The binder covered a largely helical surface of the four-helix bundle copper-binding protein from Halobacillus, where leucines, a methionine and a tyrosine lay alongside polar and charged side chains.

Target sequence: MSVCDPKILVERTNLLKECADAYAYAVEVVSKNSVMAEDISRSCAEVCYQSAEECLSLDHDALAEELYNMCYQYAVLCEKIIGNNKPAYEKAQLKESS

The starting design, an 83-residue minibinder, met this surface mainly through its third and fourth helices.

Starting sequence: MTVEELRERLKKRLDDPNVSPATKRLIRSLIEPAEKADPEGLVEITKLYIAAHKLMMNTNDEPDRDALWDLFDVLAEYLEEQA

In silico complex, binder last:
């Protein structure tokens, strides 16, 4: 595959930075033990999933697949943080369902 | 903050013993002059950006995370200038 348009490559790197920003915010919210931590972290993960989709929607690029994978890894990290801080929001969810 | 101020902060991170050798290696790779705006230069800067994000995902140490955020800011400016 040919080398891609530099502007498209830069847009993919901007998408990855958005994922990093979302992840940093999710980490902050979870660290505060907010009742909204799960909802906010899931929204942050969705930002990362959408960024990954946009990475693949552009022209083929030698780095497109790697940047896509990085965005997805941030999404997984956002969801993983929820699991690591389960006691607070997991108890709230259990109350609601039980 | 200007690019020169951001680069100065990055240089200071090289003197922090709490910043990992891997993070310092990435910072040193950038402190040399940036590659030209051709696709190969842009690809190299992008690879450094990806490497920095991989370290961010694998570190819990605040000094490393702070240094990597400074690196993100500088690399993003370099990438924007080349587009």

Every structure and outcome here reflects a computer model's picture of the interface, and none was measured. Swaps always refer to the binder.

The first design combined K47R and A76Q, and the modelled interface improved. Neither position had made steady contact before. On helix 3, Arg47 now lay against target Leu63 and formed a salt bridge with Glu66. On helix 4, Gln76 took over the hydrogen bond to target Asn14 from binder Glu80. Either could have helped, and both were kept.

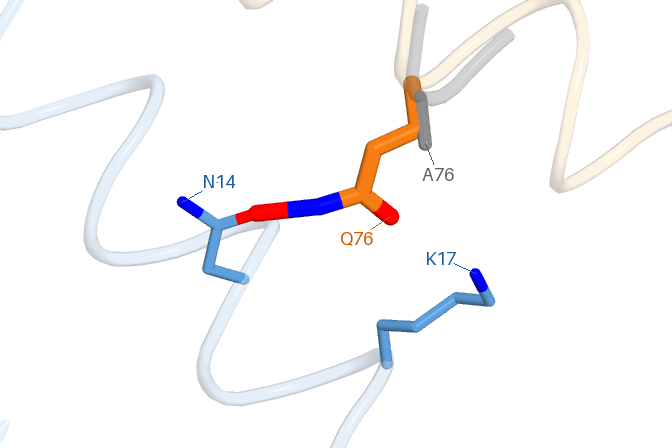
A76Q near target Asn14 and Lys17, with the old side chain gray, the new one orange and target residues blue. Here and below, any dashes link polar atoms that lie close in one sampled model; the description keeps to bonds found in a majority of the models.

Y49W with H53W gave a far poorer predicted binder than the best design so far. On helix 3, Trp49 lacked the tyrosine's hydrogen bond to the backbone of target Thr13. Trp53 kept the histidine's contacts and added target Lys17, Ala20 and Met70, but packing was lost elsewhere along the helix, suggesting crowding.

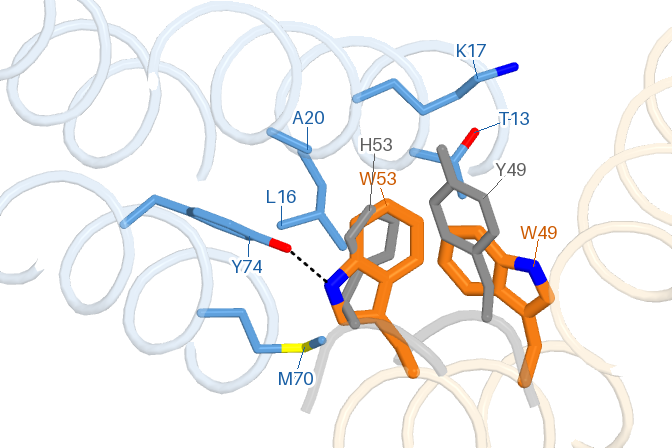
H53W and Y49W with target Thr13, Leu16, Met70 and Tyr74.

M57I, W69H, D73Y and A83I together left the prediction about level and were dropped. His69 and Tyr73 hydrogen-bonded to target Asp21, and Ile83 reached target Pro6. However, the tryptophan's packing disappeared and Ile57 lost target Met70, so gains and losses may have cancelled.

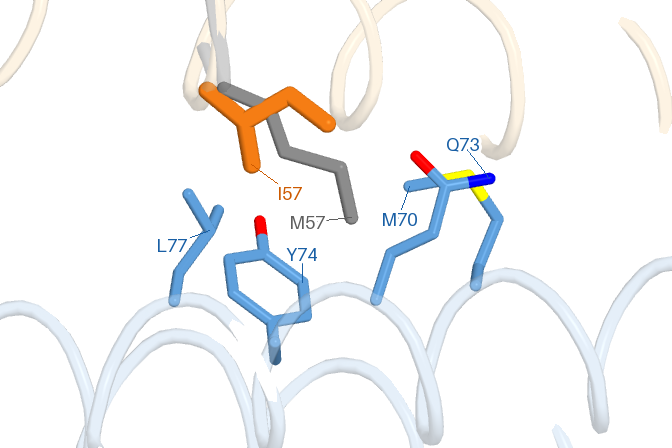
M57I among target Met70, Gln73, Tyr74 and Leu77.

E80N alone was favored by the calculation. On helix 4, Glu80 had only grazed target Val10 and Asn14, whereas Asn80 hydrogen-bonded to Asn14, and binder Gln76 settled against target Thr13 and Asn14. A short, neutral amide that can both donate and accept hydrogen bonds probably suited this polar patch. E80N joined the best design so far.

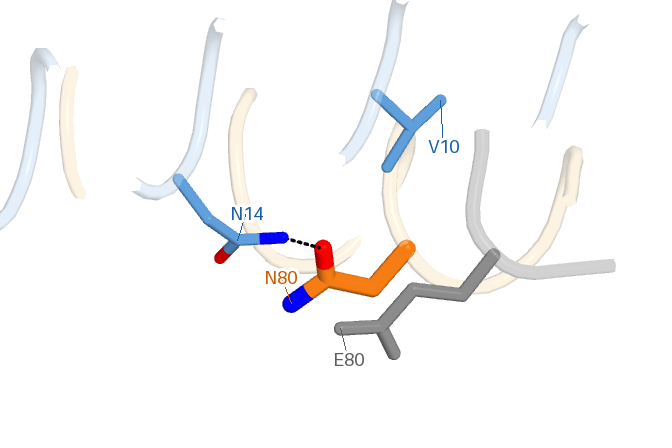
E80N beside target Val10 and Asn14.

With V43E and E44R, the modelled interface deteriorated sharply. Glu43 touched target Leu63 as the valine had, and position 44 still had no steady partner. Placing a charge against leucine may have been costly, though the contacts offered no clear explanation.

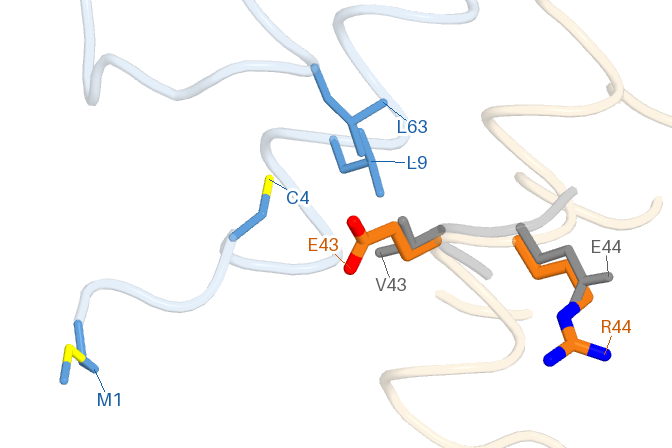
V43E and E44R with target Cys4, Leu9 and Leu63.

M57V made little difference to the calculation and was not adopted. On helix 3, valine retained the methionine's contacts with target Met70, Tyr74 and Leu77 while giving up Gln73. A smaller hydrophobic side chain apparently sufficed.

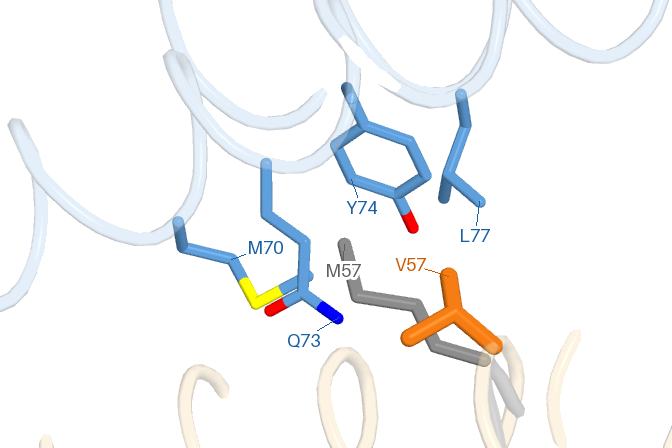
M57V facing target Met70, Gln73, Tyr74 and Leu77.

Pairing K54T with F72Y made the design less likely to bind, by the model. Lys54 had rested on target Met70, which the shorter threonine scarcely reached, while Tyr72 met target Lys17 just as phenylalanine had. Losing the lysine's long hydrocarbon stem was one plausible cause.

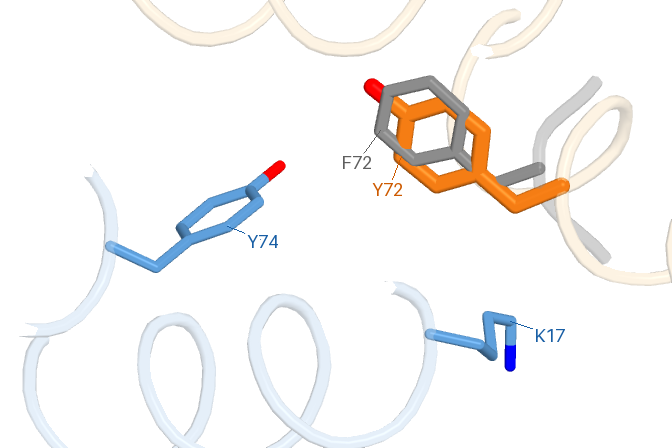
F72Y with target Lys17 and Tyr74.

The combination of K54G, W69F, Q76D and L79V was strongly disfavored by the calculation. Asp76 formed a salt bridge with target Lys17 but lost the glutamine's hydrogen bonds to Thr13 and Asn14. Val79 also let go of target Thr13, Gly54 hardly met target Met70, and Phe69 exchanged target Ala24 for Asp21. The smaller side chains seemed to cover the surface less well.

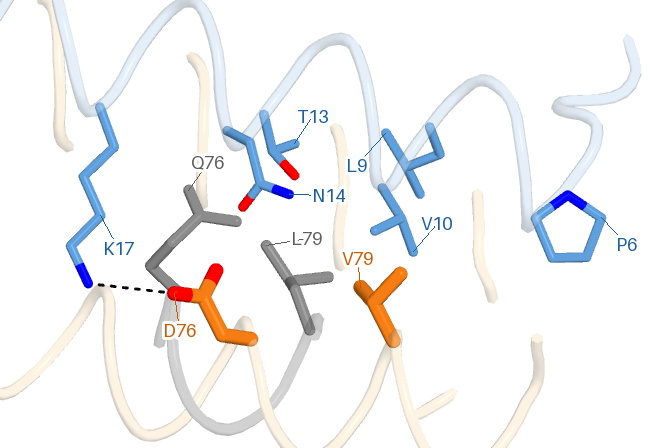
Q76D and L79V near target Val10, Thr13, Asn14 and Lys17.

R47F, K54Y, M56W and F72D produced a much poorer predicted binder. Phe47 stayed on target Leu63 and Trp56 added target Tyr23, but Tyr54 only brushed target Met70. Asp72 remained against target Lys17, with a carboxylate replacing an aromatic ring. These modest contact changes did not explain so large a decline.

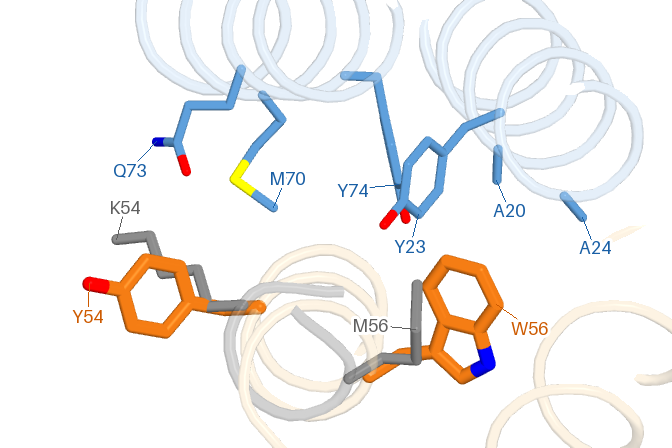
M56W and K54Y with target Tyr23, Met70, Gln73 and Tyr74.

After R47F, I50L, M57H and N80A, binding was far less likely, by the model. Phe47 lost target Leu63, Leu50 lost target Met70, and Ala80 could not hydrogen-bond to target Asn14. His57 kept the methionine's partners, though with a more polar side chain. Any of these could have contributed.

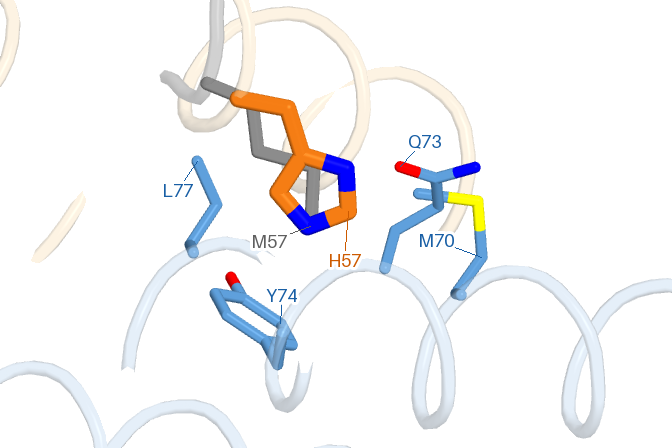
M57H among target Met70, Gln73, Tyr74 and Leu77.

H53M and R65I caused the modelled interface to deteriorate greatly. His53 had nestled against target Leu16 and Tyr74 and hydrogen-bonded to the tyrosine. Methionine touched Leu16 and Ala20 instead, and the binder shifted. Since Arg65 had only skimmed target Tyr23, the histidine seemed the likelier loss, although it was not swapped alone.

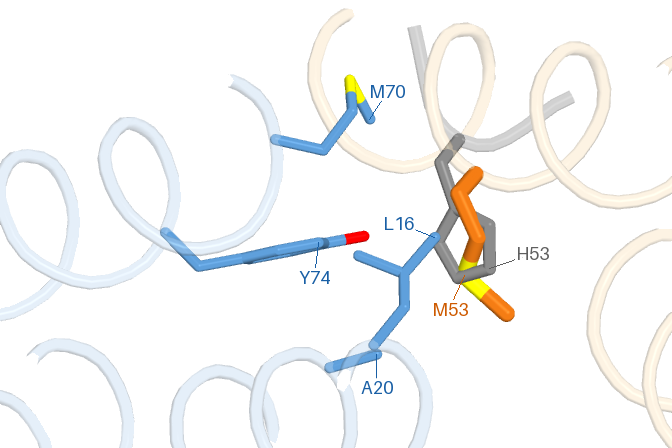
H53M with target Leu16, Ala20, Met70 and Tyr74.

The calculation disfavored Q76E with A83S. Ser83 preserved the alanine's contacts at the binder's tip. Glu76, like aspartate earlier, traded hydrogen bonds to target Thr13 and Asn14 for a salt bridge with Lys17. Because glutamate matches glutamine in length, the amide itself probably mattered.

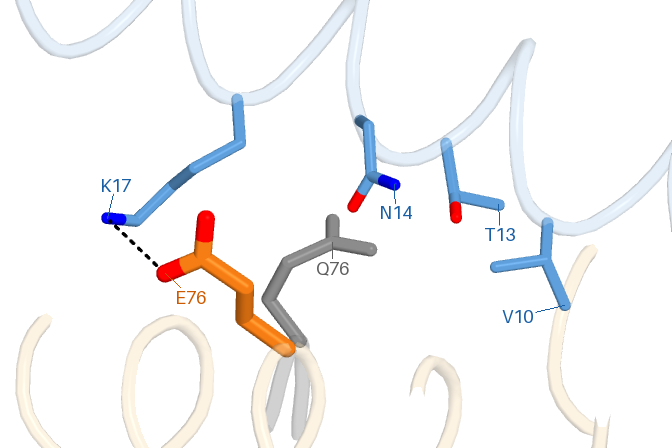
Q76E beside target Thr13, Asn14 and Lys17.

D73R plus L79V yielded a far poorer predicted binder. Asp73 had formed a salt bridge with target Lys17, whereas arginine found no steady partner and may have been repelled by that lysine. Binder Phe72 and Gln76 lost their packing against it too. Val79 kept the leucine's contacts with target Val10 and Thr13, but could still have contributed.

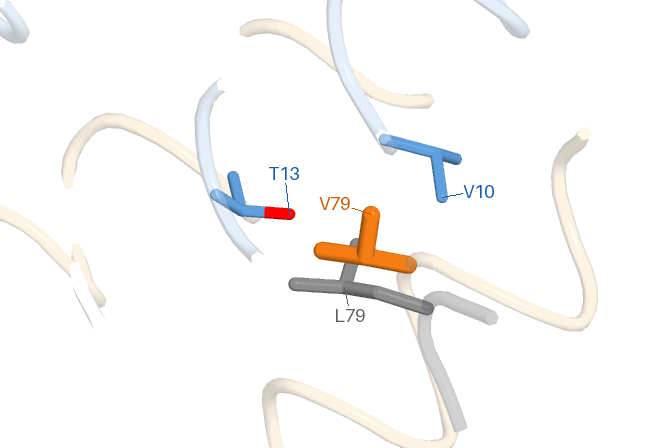
L79V against target Val10 and Thr13.

A design carrying L42E and I50Q was much less likely to bind, by the model. On helix 3, Glu42 lost target Pro6 and Gln50 lost target Leu67. Both swaps put polar groups on a greasy surface, where shedding water probably earned little in return.

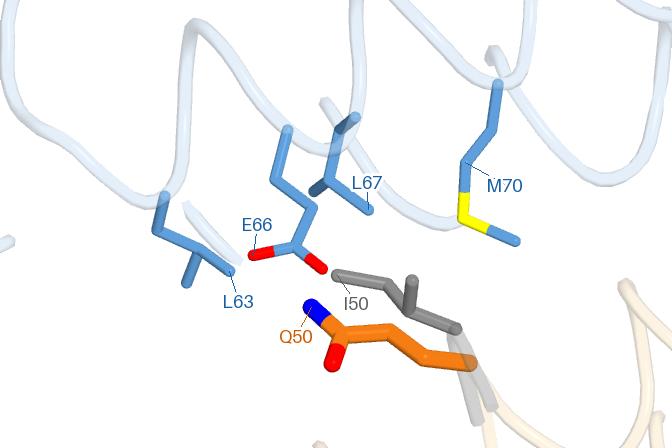
I50Q with target Leu63, Glu66, Leu67 and Met70.

K54R left the modelled interface essentially unchanged, and lysine stayed. Arginine leaned on target Met70 in the same way, consistent with either long, flexible side chain serving here.

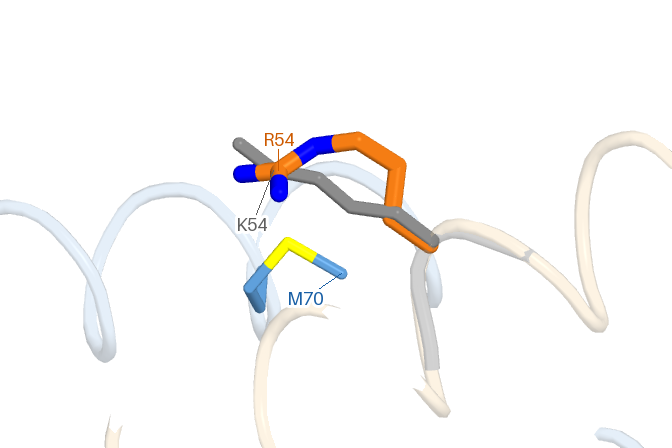
K54R beside target Met70.

With I31L, M56W, D73N and A83V, the modelled interface improved. Trp56 spanned target Tyr23 and Tyr74, where methionine had met only the latter, and Val83 added target Pro6 to Lys7 and Val10. Asn73 replaced the salt bridge to target Lys17 with a hydrogen bond, removing a negative charge near target Asp21. Leu31, in a loop, made no steady contact. Broader packing and less repulsion may both have helped, and all four swaps were carried forward.

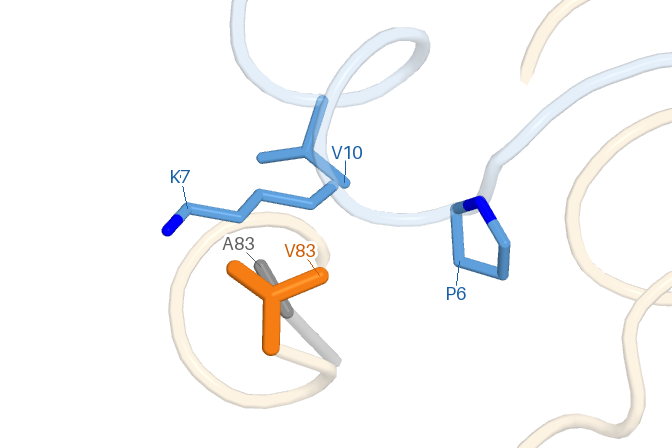
A83V near target Pro6, Lys7 and Val10.

K12R, V43E, M57V and Y78F gave a poorer predicted binder than this new best design. Positions 12 and 78 had no steady target contact before or after, and Val57 again lost target Gln73. Glu43 gained a hydrogen bond to the backbone of target Cys4 but once more set a charge against Leu63, a possible liability.

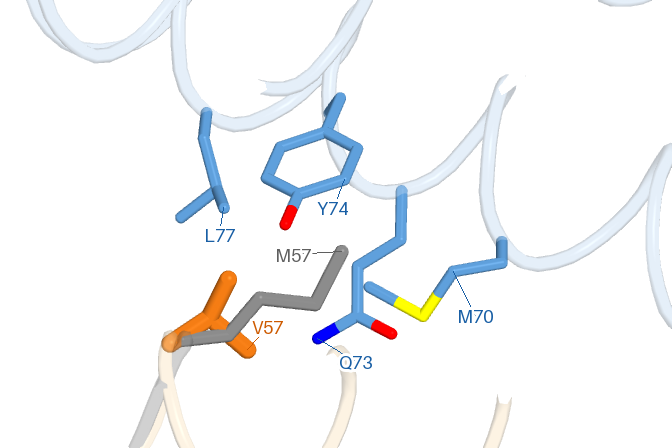
M57V with target Met70, Gln73, Tyr74 and Leu77.

I50R, K54I, Q76I and L79V were heavily disfavored by the calculation. The binder could not be placed reliably, so its new contacts were unknown. Plausibly, arginine clashed with the hydrophobic patch at target Leu67 and Met70, while Ile76 could not supply the glutamine's hydrogen bonds.

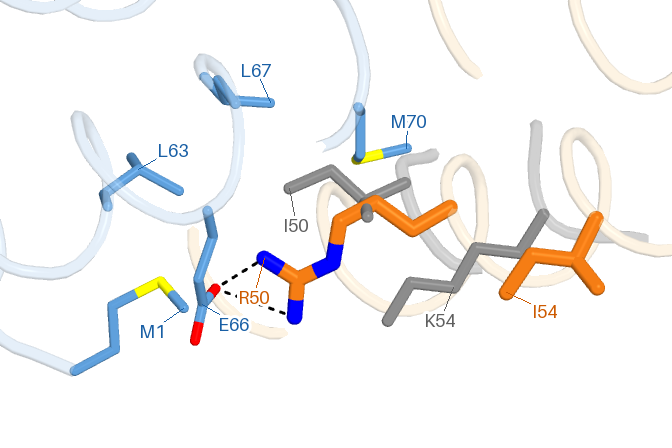
I50R and K54I with target Leu63, Glu66, Leu67 and Met70.

Under M57L, R65K, L79I and V83T, the modelled interface deteriorated. Leu57 exchanged target Met70 for Tyr23, and the more polar Thr83 lost target Pro6. Ile79 kept the leucine's partners, and position 65 still had none. The lost hydrophobic contacts may have been responsible.

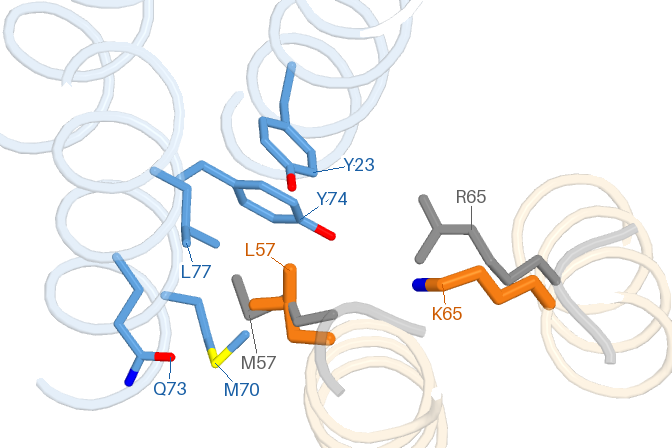
M57L and R65K with target Tyr23, Met70, Gln73, Tyr74 and Leu77.

The best design overall carried I31L, K47R, M56W, D73N, A76Q, E80N and A83V. It was a far better predicted binder than the start, with a confidently modelled interface.

Final sequence: MTVEELRERLKKRLDDPNVSPATKRLIRSLLEPAEKADPEGLVEITRLYIAAHKLWMNTNDEPDRDALWDLFNVLQEYLNEQV

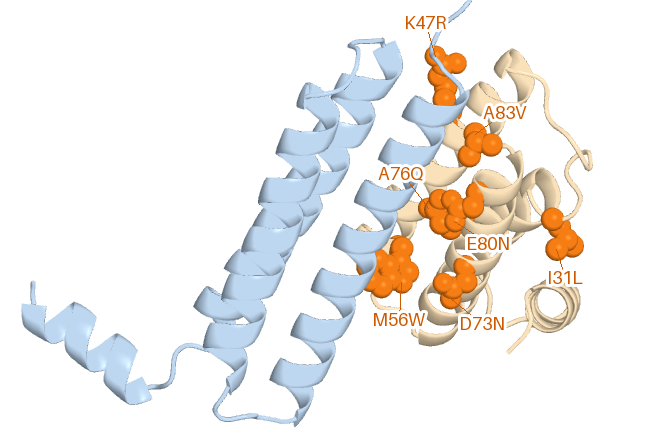
The final complex, with the target pale blue, the binder pale orange and side chains that differ from the start as orange spheres.

Against this target, the predictions favored a largely hydrophobic face on binder helix 3. Leu42, Val43 and Ile50 covered target Pro6, Leu63, Leu67 and Met70, while Trp56 and Met57 met target Tyr74 and its neighbors. Binder His53 hydrogen-bonded to that tyrosine, position 54 accepted lysine or arginine, and position 57 tolerated valine. On helix 4, the predictions favored neutral amides at 73, 76 and 80, bonding to target Thr13, Asn14 and Lys17, with Asn80 the only gain shown in isolation. Binder Leu79 and Val83 supplied hydrophobic cover for target Val10.

The features to avoid, all inferred from combined swaps, were charged or polar residues at binder positions 42, 43 and 50, paired tryptophans at 49 and 53, loss of His53, short side chains at 54, arginine at 73, acids at 76 and valine at 79.